Biochemist: The target is the retrovirus-related Pol polyprotein from transposon TNT 1-94-like beta-barrel domain-containing protein, from Paniceae.

Target sequence: MPSSTPPPGKHDPSTNLSSDPALRPFATTMGTNASTSNLTVTSPPYYSKDAFSISSGASHHLTGNMLLFDQGSLVQYNDTLKVGNAYTMDIVGYGSISRPSLTLPDVRYVPGLKVNAVSIGQLSAMDYDVFFIKNGGCVVKERLGGEVVGEATLLNGLYMVDYLRIPLDRSCLPDYETVEAALGFL

Starting minibinder: MVEFEAKGYDIEIEYDEDEDEYIITYRDEDGEVILEYKAKTYGDGVESEDNAIKLAKFLLQNYLSNNQ

The two are predicted to dock like this:
């Protein structure tokens, strides 16, 4: 007898999806957070390899894409990224990103990481606040003057950065442990 | 397939078409594999052999920093 109900909201980050194709009811009963019409055999559409999401689950800005770093900015650094409660990945460097729609200092490089994350916590530590707005999206403002420095759009349950411009001299590597909490489980 | 030497190690980079990935293999002076790394072209941003070479060198430096 196959399992009647997989737990709601639990996703294996791998592609090990349900083998019950007849109804796929567990995908339609996942309605609390990132409810989607897509079944568990599909993931959200792949965005550009340089697309970033705004994340409360990332303690630091993260990317697994070495090509995003400004030439010469990526320096050797050694730390561990804790993913959920059971996995670790290696942080092997950090650097800056300067792309037409993204200027971001102090991004940690995590080979093998499949997402690019802007950390709300790291932004807040540098005096940038994230405001979630009606009708899906968020705005990033500099805390002192209120200047809008970035915007993100809610796409398939993720806040995908449209643009974000954080001055590269506003860098500070927070001293607390680097974690990627629930992203690998969402 | 690319082969070169860096920091006293032999580095071999092979593209695996079936997995769409580069396989980076590091060998010491005795020919023993000390490290192997696989990077997907999609998702890992290793879209060319030149990218794979740059990654291989960066990871070797990181390895040496951790194992001195």
């Amino acid at each position: 007898m196959p399992s009647s109900t997989p737990p709601p909201g639990k996703h294996d980050p791998s592609t090990n999806l349900s083998s019950d194709p007849a109804l796929r009811p567990f995908a339609t009963t996942m309605g609390t957070n990132a409810s989607t019409s897509n079944l568990t055999v599909t993931s959200p559409p792949y965005y550009s390899k340089d697309a970033f999401s705004i994340s409360s689950g990332a303690s630091h800005h993260l990317t697994g894409n070495m090509l995003l770093f400004d030439q010469g900015s990526l320096v050797q650094y050694n730390d561990t990224l804790k993913v959920g409660n059971a996995y670790t990945m290696d942080i092997v460097g950090y650097g800056s990103i300067s792309r037409p729609s993204l200027t971001l200092p102090d991004v940690r490089y995590v080979p093998g990481l499949k997402v690019n994350a802007v950390s709300i916590g790291q932004l807040s530590a540098m005096d940038y606040d994230v405001f979630f707005i009606k009708n899906g999206g968020c705005v990033v403002k500099e805390r002192l003057g209120g200047e809008v420095v970035g915007e993100a759009t809610l796409l398939n349950g993720l806040y995908m950065v449209d643009y974000l411009r954080i001055p590269l001299d506003r860098s500070c590597l927070p001293d607390y442990e680097t974690v990627e909490a629930a992203l690998g489980f969402l | 397939m690319v082969e070169f030497e860096a920091k006293g190690y032999d580095i071999e980079i092979e593209y695996d078409e079936d997995e769409d990935e580069y396989i980076i293999t590091y060998r010491d002076e005795d020919g023993e594999v000390i490290l192997e790394y696989k990077a997907k072209t999609y998702g890992d941003g290793v879209e060319s052999e030149d990218n794979a070479i740059k990654l291989a060198k960066f990871l070797l430096q990181n390895y040496l920093s951790n194992n001195q």

Structural biologist: All the structures and binding effects we discuss are computed, not measured.

Biochemist: Should I prioritize Y37S, E47Q and Q61N together? Binder Y37 rests on target P111 and hydrogen-bonds to the G112 backbone, E47 contacts target L67 and salt-bridges K49, and Q61 meets target Q76.

Structural biologist: No, predicted binding falls sharply. No reliable pose emerges, and I can't separate the effects of the replacements.

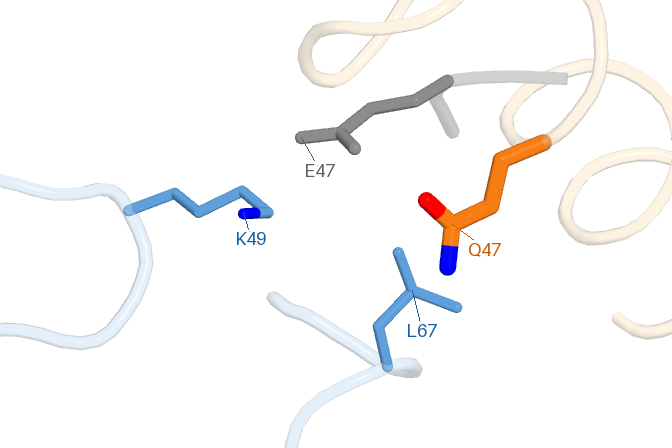
E47Q beside target K49 and L67, with the old side chain gray, the new one orange and target residues blue. Each close-up shows one of several predicted models, with close polar atoms joined by dashes; some don't hold up in repeat predictions, and the text doesn't count them.

Biochemist: Is G43Y better or worse than the baseline? This loop glycine grazes target L113 and K114.

Structural biologist: Neither, it's predicted to be about the same. The tyrosine lies against K114 without evident benefit, so we keep the starting design.

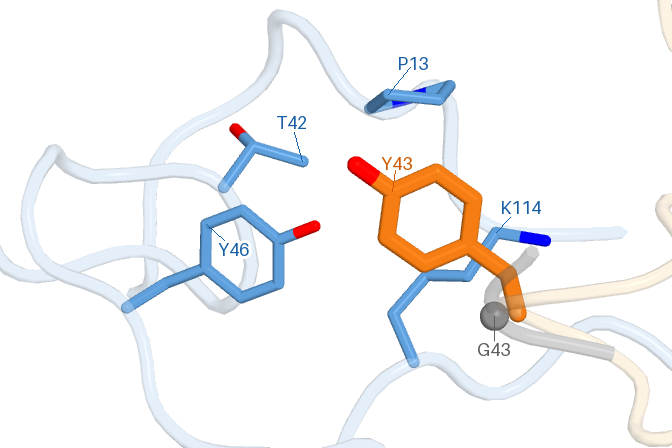
G43Y near target Y46 and K114.

Biochemist: What is the impact of Y37E, F58W and N66Y? Y37 holds target P111 and G112. On the binder's helix, F58 sits among target L74, V75, Q76, V92 and Y109, and N66 hydrogen-bonds to target N78.

Structural biologist: Most likely very negative, with no dependable predicted complex. Charge at 37 or extra bulk on the helix could be responsible.

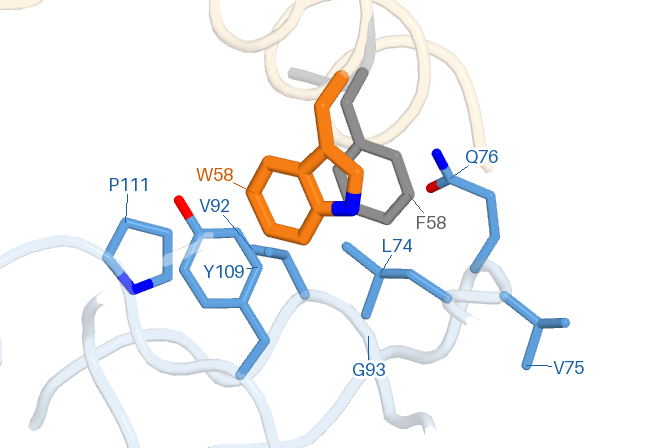
F58W among target L74, Q76, V92 and Y109.

Biochemist: Should I prioritize K54G, F58S and L59V? Besides F58 in its largely hydrophobic patch, K54 brushes target M66, and L59 brushes target V92 and P111.

Structural biologist: No, expected binding drops steeply, and the placement becomes uncertain. All three shrink side chains, and glycine can destabilize a helix, but none can be singled out.

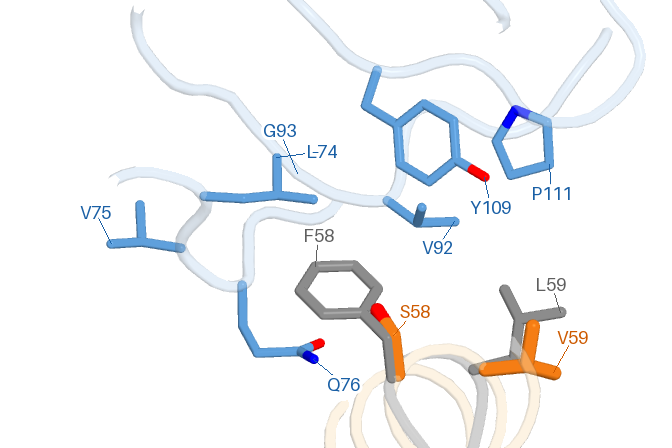
F58S and L59V near target L74, V92, Y109 and P111.

Biochemist: Would N66K alone bind better or worse? The asparagine touches and hydrogen-bonds to target N78.

Structural biologist: Better, by prediction, and it becomes the baseline. The lysine still touches N78 and forms a salt bridge with target D90, while a shift in pose lets binder S65 hydrogen-bond to N78. A long, positive side chain probably suits that acidic spot.

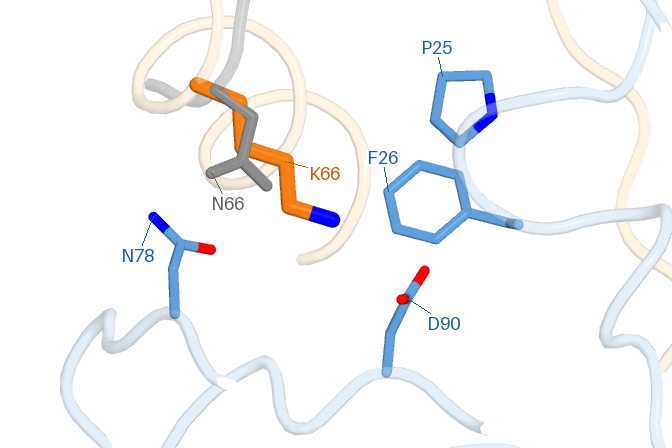
N66K with target N78 and D90.

Biochemist: How would you describe adding K40I, E47D and L59Y? Strand residue K40 skims target K114, E47 contacts target K49 and L67, and L59 skims target V92 and P111.

Structural biologist: Strongly negative in the prediction. I40 still only skims K114, and D47 keeps the K49 salt bridge but loses L67. Y59 presses on V92 as the pose moves, and binder D44 gains a hydrogen bond to the target's G112 backbone. The shorter acid or bulkier ring might be at fault.

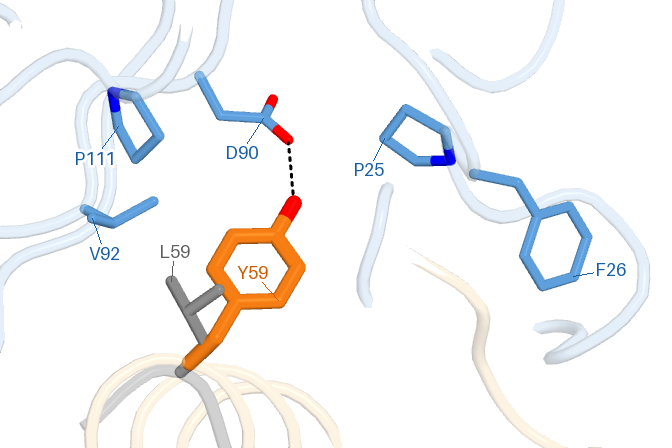
L59Y near target V92 and P111.

Biochemist: Do D18E, L35F and N62A deserve priority? Loop residue D18 has no lasting target contact, and strand residue L35 grazes target L23. Helix residue N62 hydrogen-bonds to target Q76, N78 and the backbones of Y77 and V92.

Structural biologist: No, modelled binding falls a long way. E18 and F35 make no stable contact. A62 keeps a backbone bond to Q76 and packs against V92, but the side-chain hydrogen bonds vanish, as does binder S65's bond to N78. I suspect that lost network, though alanine isn't tested alone.

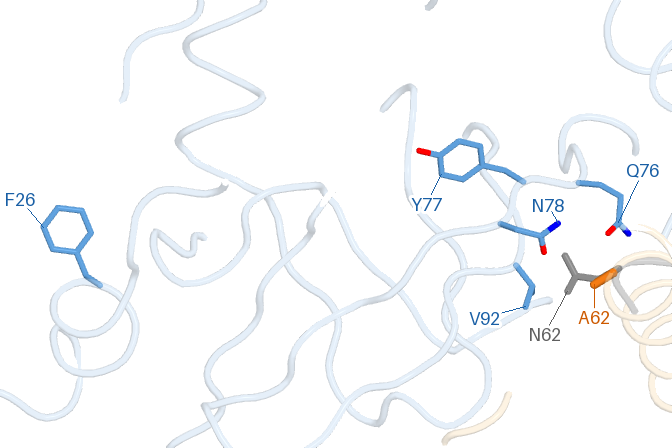
N62A with target Q76, Y77, N78 and V92.

Biochemist: Is L59F worth ordering by itself? The leucine only just reaches target V92 and P111.

Structural biologist: No, it's predicted to bind far worse. The ring packs against P111, but the pose shifts and binder N62 loses its bond to the target's Y77 backbone. There seems to be too little room for an aromatic, which would also fit the tyrosine mutant.

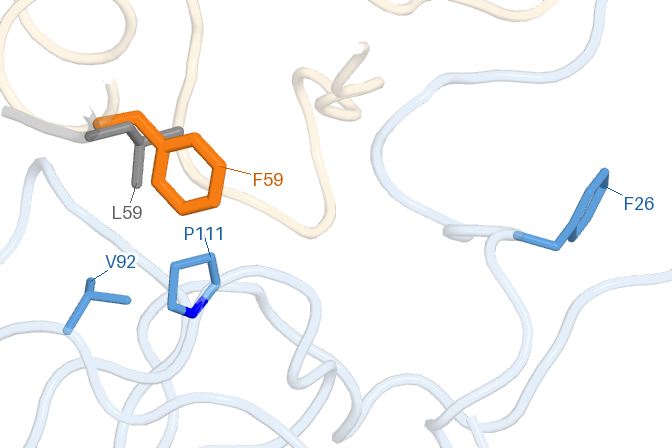
L59F near target V92 and P111.

Biochemist: What is the impact of F58L? The ring now contacts target L74, V75, Q76, V92, G93 and Y109.

Structural biologist: Most likely positive, so this prediction gives us a new baseline. Leucine retains L74, Q76, V92 and Y109. The binder resettles, bringing its N51 and K54 onto target M66 and K54 onto target L74, although E47 loses its salt bridge and N62 its bonds to Q76. A smaller hydrophobe probably lets the helix seat better.

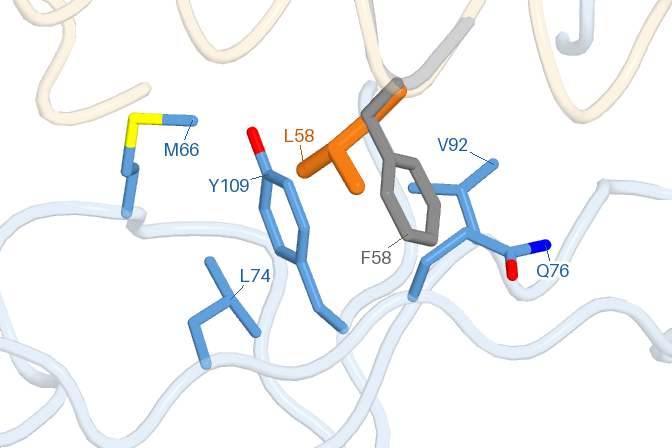
F58L among target M66, L74, Q76, V92 and Y109.

Biochemist: Should I prioritize Q61N on that background? The helix glutamine leans on target Q76.

Structural biologist: No particular reason to; predicted binding is essentially unchanged, so Q61 stays. Asparagine adds a hydrogen bond to Q76, while binder N62 stops packing on target N78. Those changes may cancel.

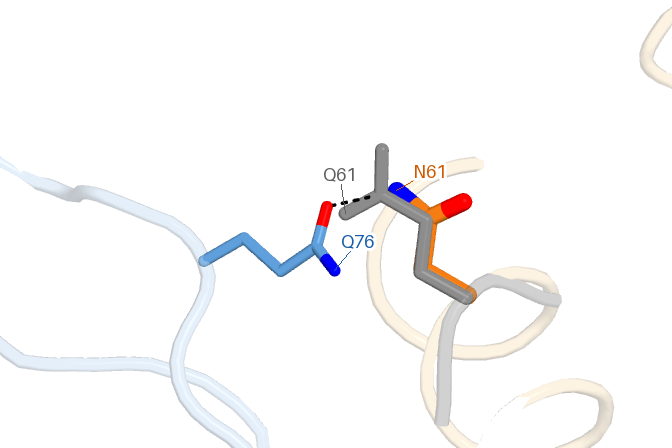
Q61N beside target Q76.

Biochemist: Are K38Y, A39H and N62H together better or worse? Strand residues K38 and A39 have no consistent target contact. N62 now hydrogen-bonds to target N78 and D90 and touches V92.

Structural biologist: Much worse, computationally. H62 preserves those contacts, Y38 stays clear, and H39 grazes target P111 and G112. But the binder moves, breaking its Y37 bond to target G112, its D44 salt bridge to target K114 and its E47 contact with target L67. H39 may disturb that edge, though it isn't isolated.

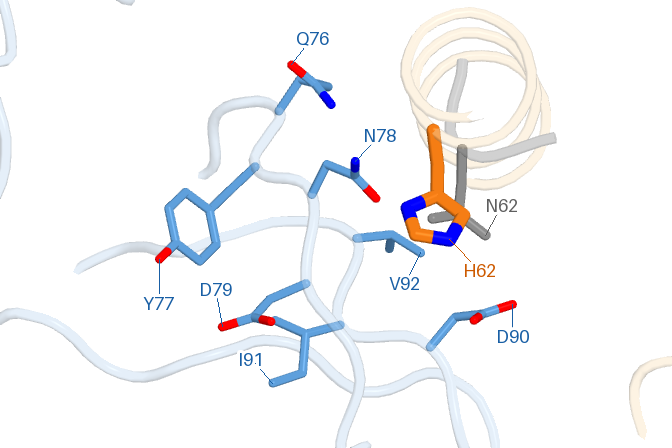
N62H with target N78, D90 and V92.

Biochemist: What does Y37S do alone? This strand tyrosine covers target P111 and bonds to the G112 backbone.

Structural biologist: Its predicted impact is severely negative, leaving no trustworthy pose. Serine is probably too short to make either contact. Losing this side chain could also explain the earlier mutants with serine or glutamate here.

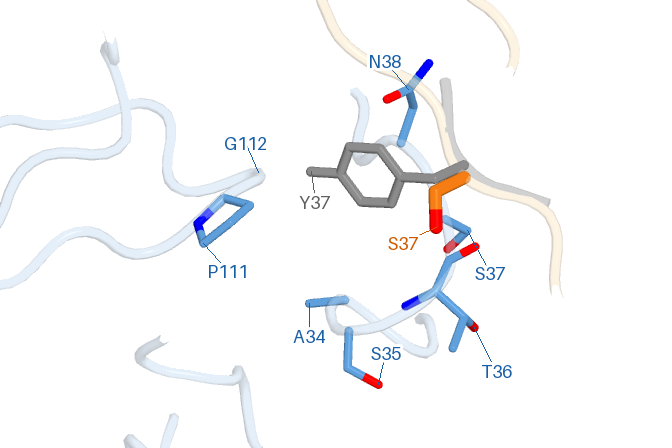
Y37S near target P111 and G112.

Biochemist: Should I prioritize E47Q alone? In this baseline, the loop glutamate just packs against target L67.

Structural biologist: No, expected binding falls. Glutamine scarcely reaches L67, and binder K54 slips off target L74. The K49 salt bridge is already absent, so looser packing is the likelier cause.

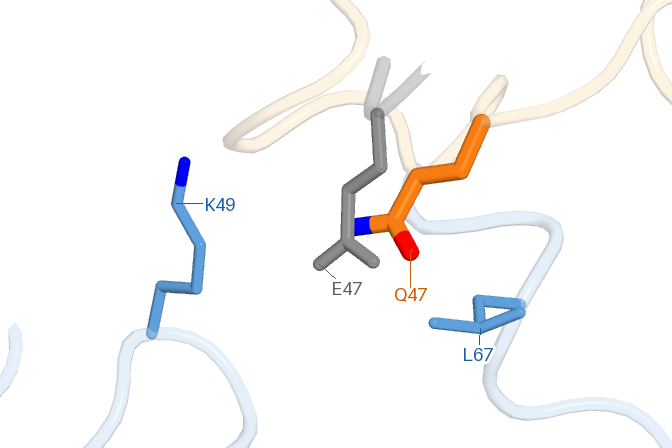
E47Q with target K49 and L67.

Biochemist: Would you order L35V, D44S and L58A together? L35 has no steady partner now. Loop residue D44 salt-bridges target K114 and bonds backbone to backbone with target M66, while L58 fills the patch around target V92 and Y109.

Structural biologist: No, predicted binding is far worse, with no convincing pose. Removing a salt bridge and hollowing out the hydrophobic contact could each contribute.

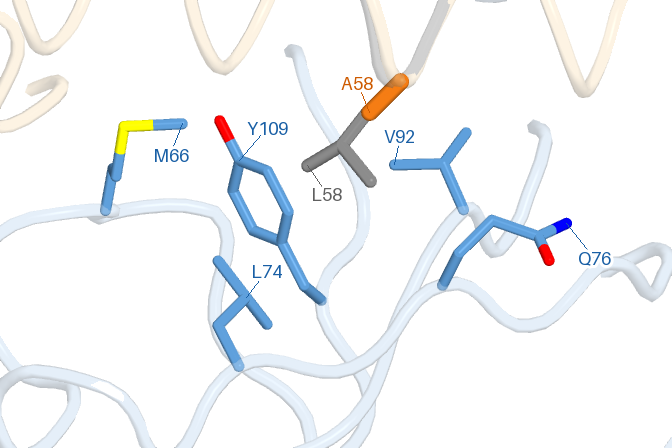
L58A among target L74, Q76, V92 and Y109.

Biochemist: What is the impact of K40D, G43Y and E47Q? K40 now has no steady contact, G43 grazes target K49, G64 and N65, and E47 rests on target L67.

Structural biologist: Positive in the prediction, and all three enter the baseline. D40 brushes target K114, Y43 packs against it, and Q47 keeps L67, though binder N62 stops packing on target N78. An acid may suit K114 better than another lysine does. Still, K40D is never isolated, and earlier G43Y alone is neutral and E47Q alone unfavorable, so the gain belongs to the combination.

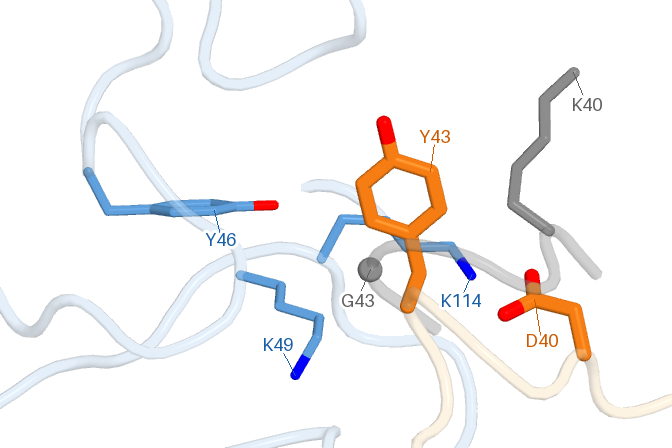
G43Y and K40D near target Y46, K49 and K114.

Biochemist: Should I then prioritize Y43S? That tyrosine lies against target K114.

Structural biologist: No, computed binding declines. Serine still touches K114 and even hydrogen-bonds to it, but the pose shifts. The ring's broader surface probably helps in this background, even though it adds no evident benefit to the starting design.

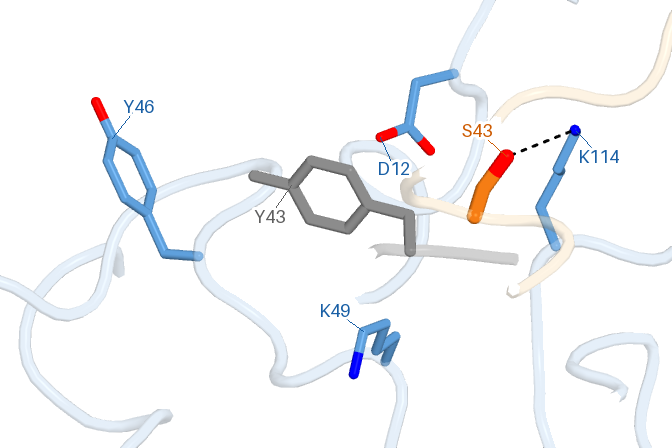
Y43S near target Y46, K49 and K114.

Biochemist: Is Y37F better or worse? In this baseline, the tyrosine hydrogen-bonds to the target's G112 backbone.

Structural biologist: Neither, the prediction is about level, so tyrosine stays. Phenylalanine gives up the hydrogen bond and packs on target P111. Considering serine's result, the ring appears to matter more than the hydroxyl.

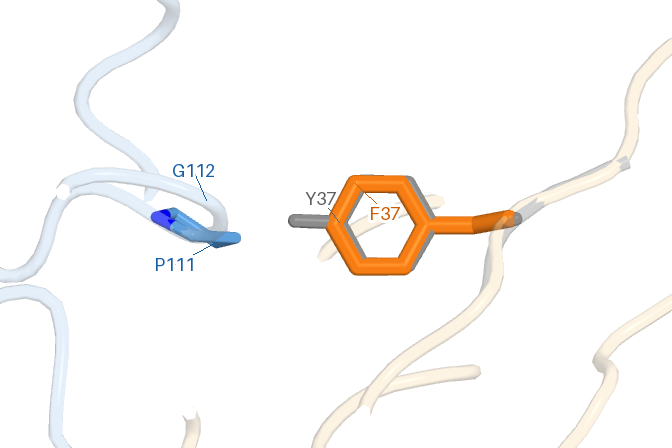
Y37F with target P111 and G112.

Biochemist: Which design comes out best overall?

Structural biologist: The one carrying K40D, G43Y, E47Q, F58L and N66K. It is predicted to bind far better than the start, with a confidently modelled interface.

Final sequence: MVEFEAKGYDIEIEYDEDEDEYIITYRDEDGEVILEYKADTYYDGVQSEDNAIKLAKLLLQNYLSKNQ

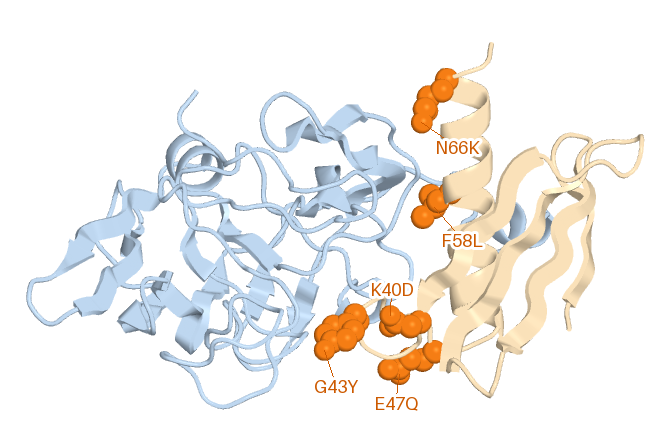
The final complex, with the target pale blue, the binder pale orange and side chains that differ from the start as orange spheres.

Biochemist: So what does this target want from a binder?

Structural biologist: The predictions favor a helix with moderately sized hydrophobes. Binder L58 meets target L74, V92 and Y109, L55 meets target M66, Y109 and P111, and L59 meets P111. Further along, they favor polar partners for target N78 and D90, with a hydrogen-bonding residue such as asparagine at binder position 62 and lysine at 66.

On the binder's strand, they favor an aromatic at 37, beside target P111 and G112. In the loop, the best design surrounds target K114 with Y43 and the salt-bridging D44, and its D40, Y43 and Q47 are best kept as a set.

They argue against serine at 37 or 43 and aromatics at 59. Very small residues at 58 and alanine at 62 also look risky, though only from combined replacements. An extra hydrogen bond is no guarantee of better predicted binding, because a replacement can reposition the whole binder and cost contacts elsewhere.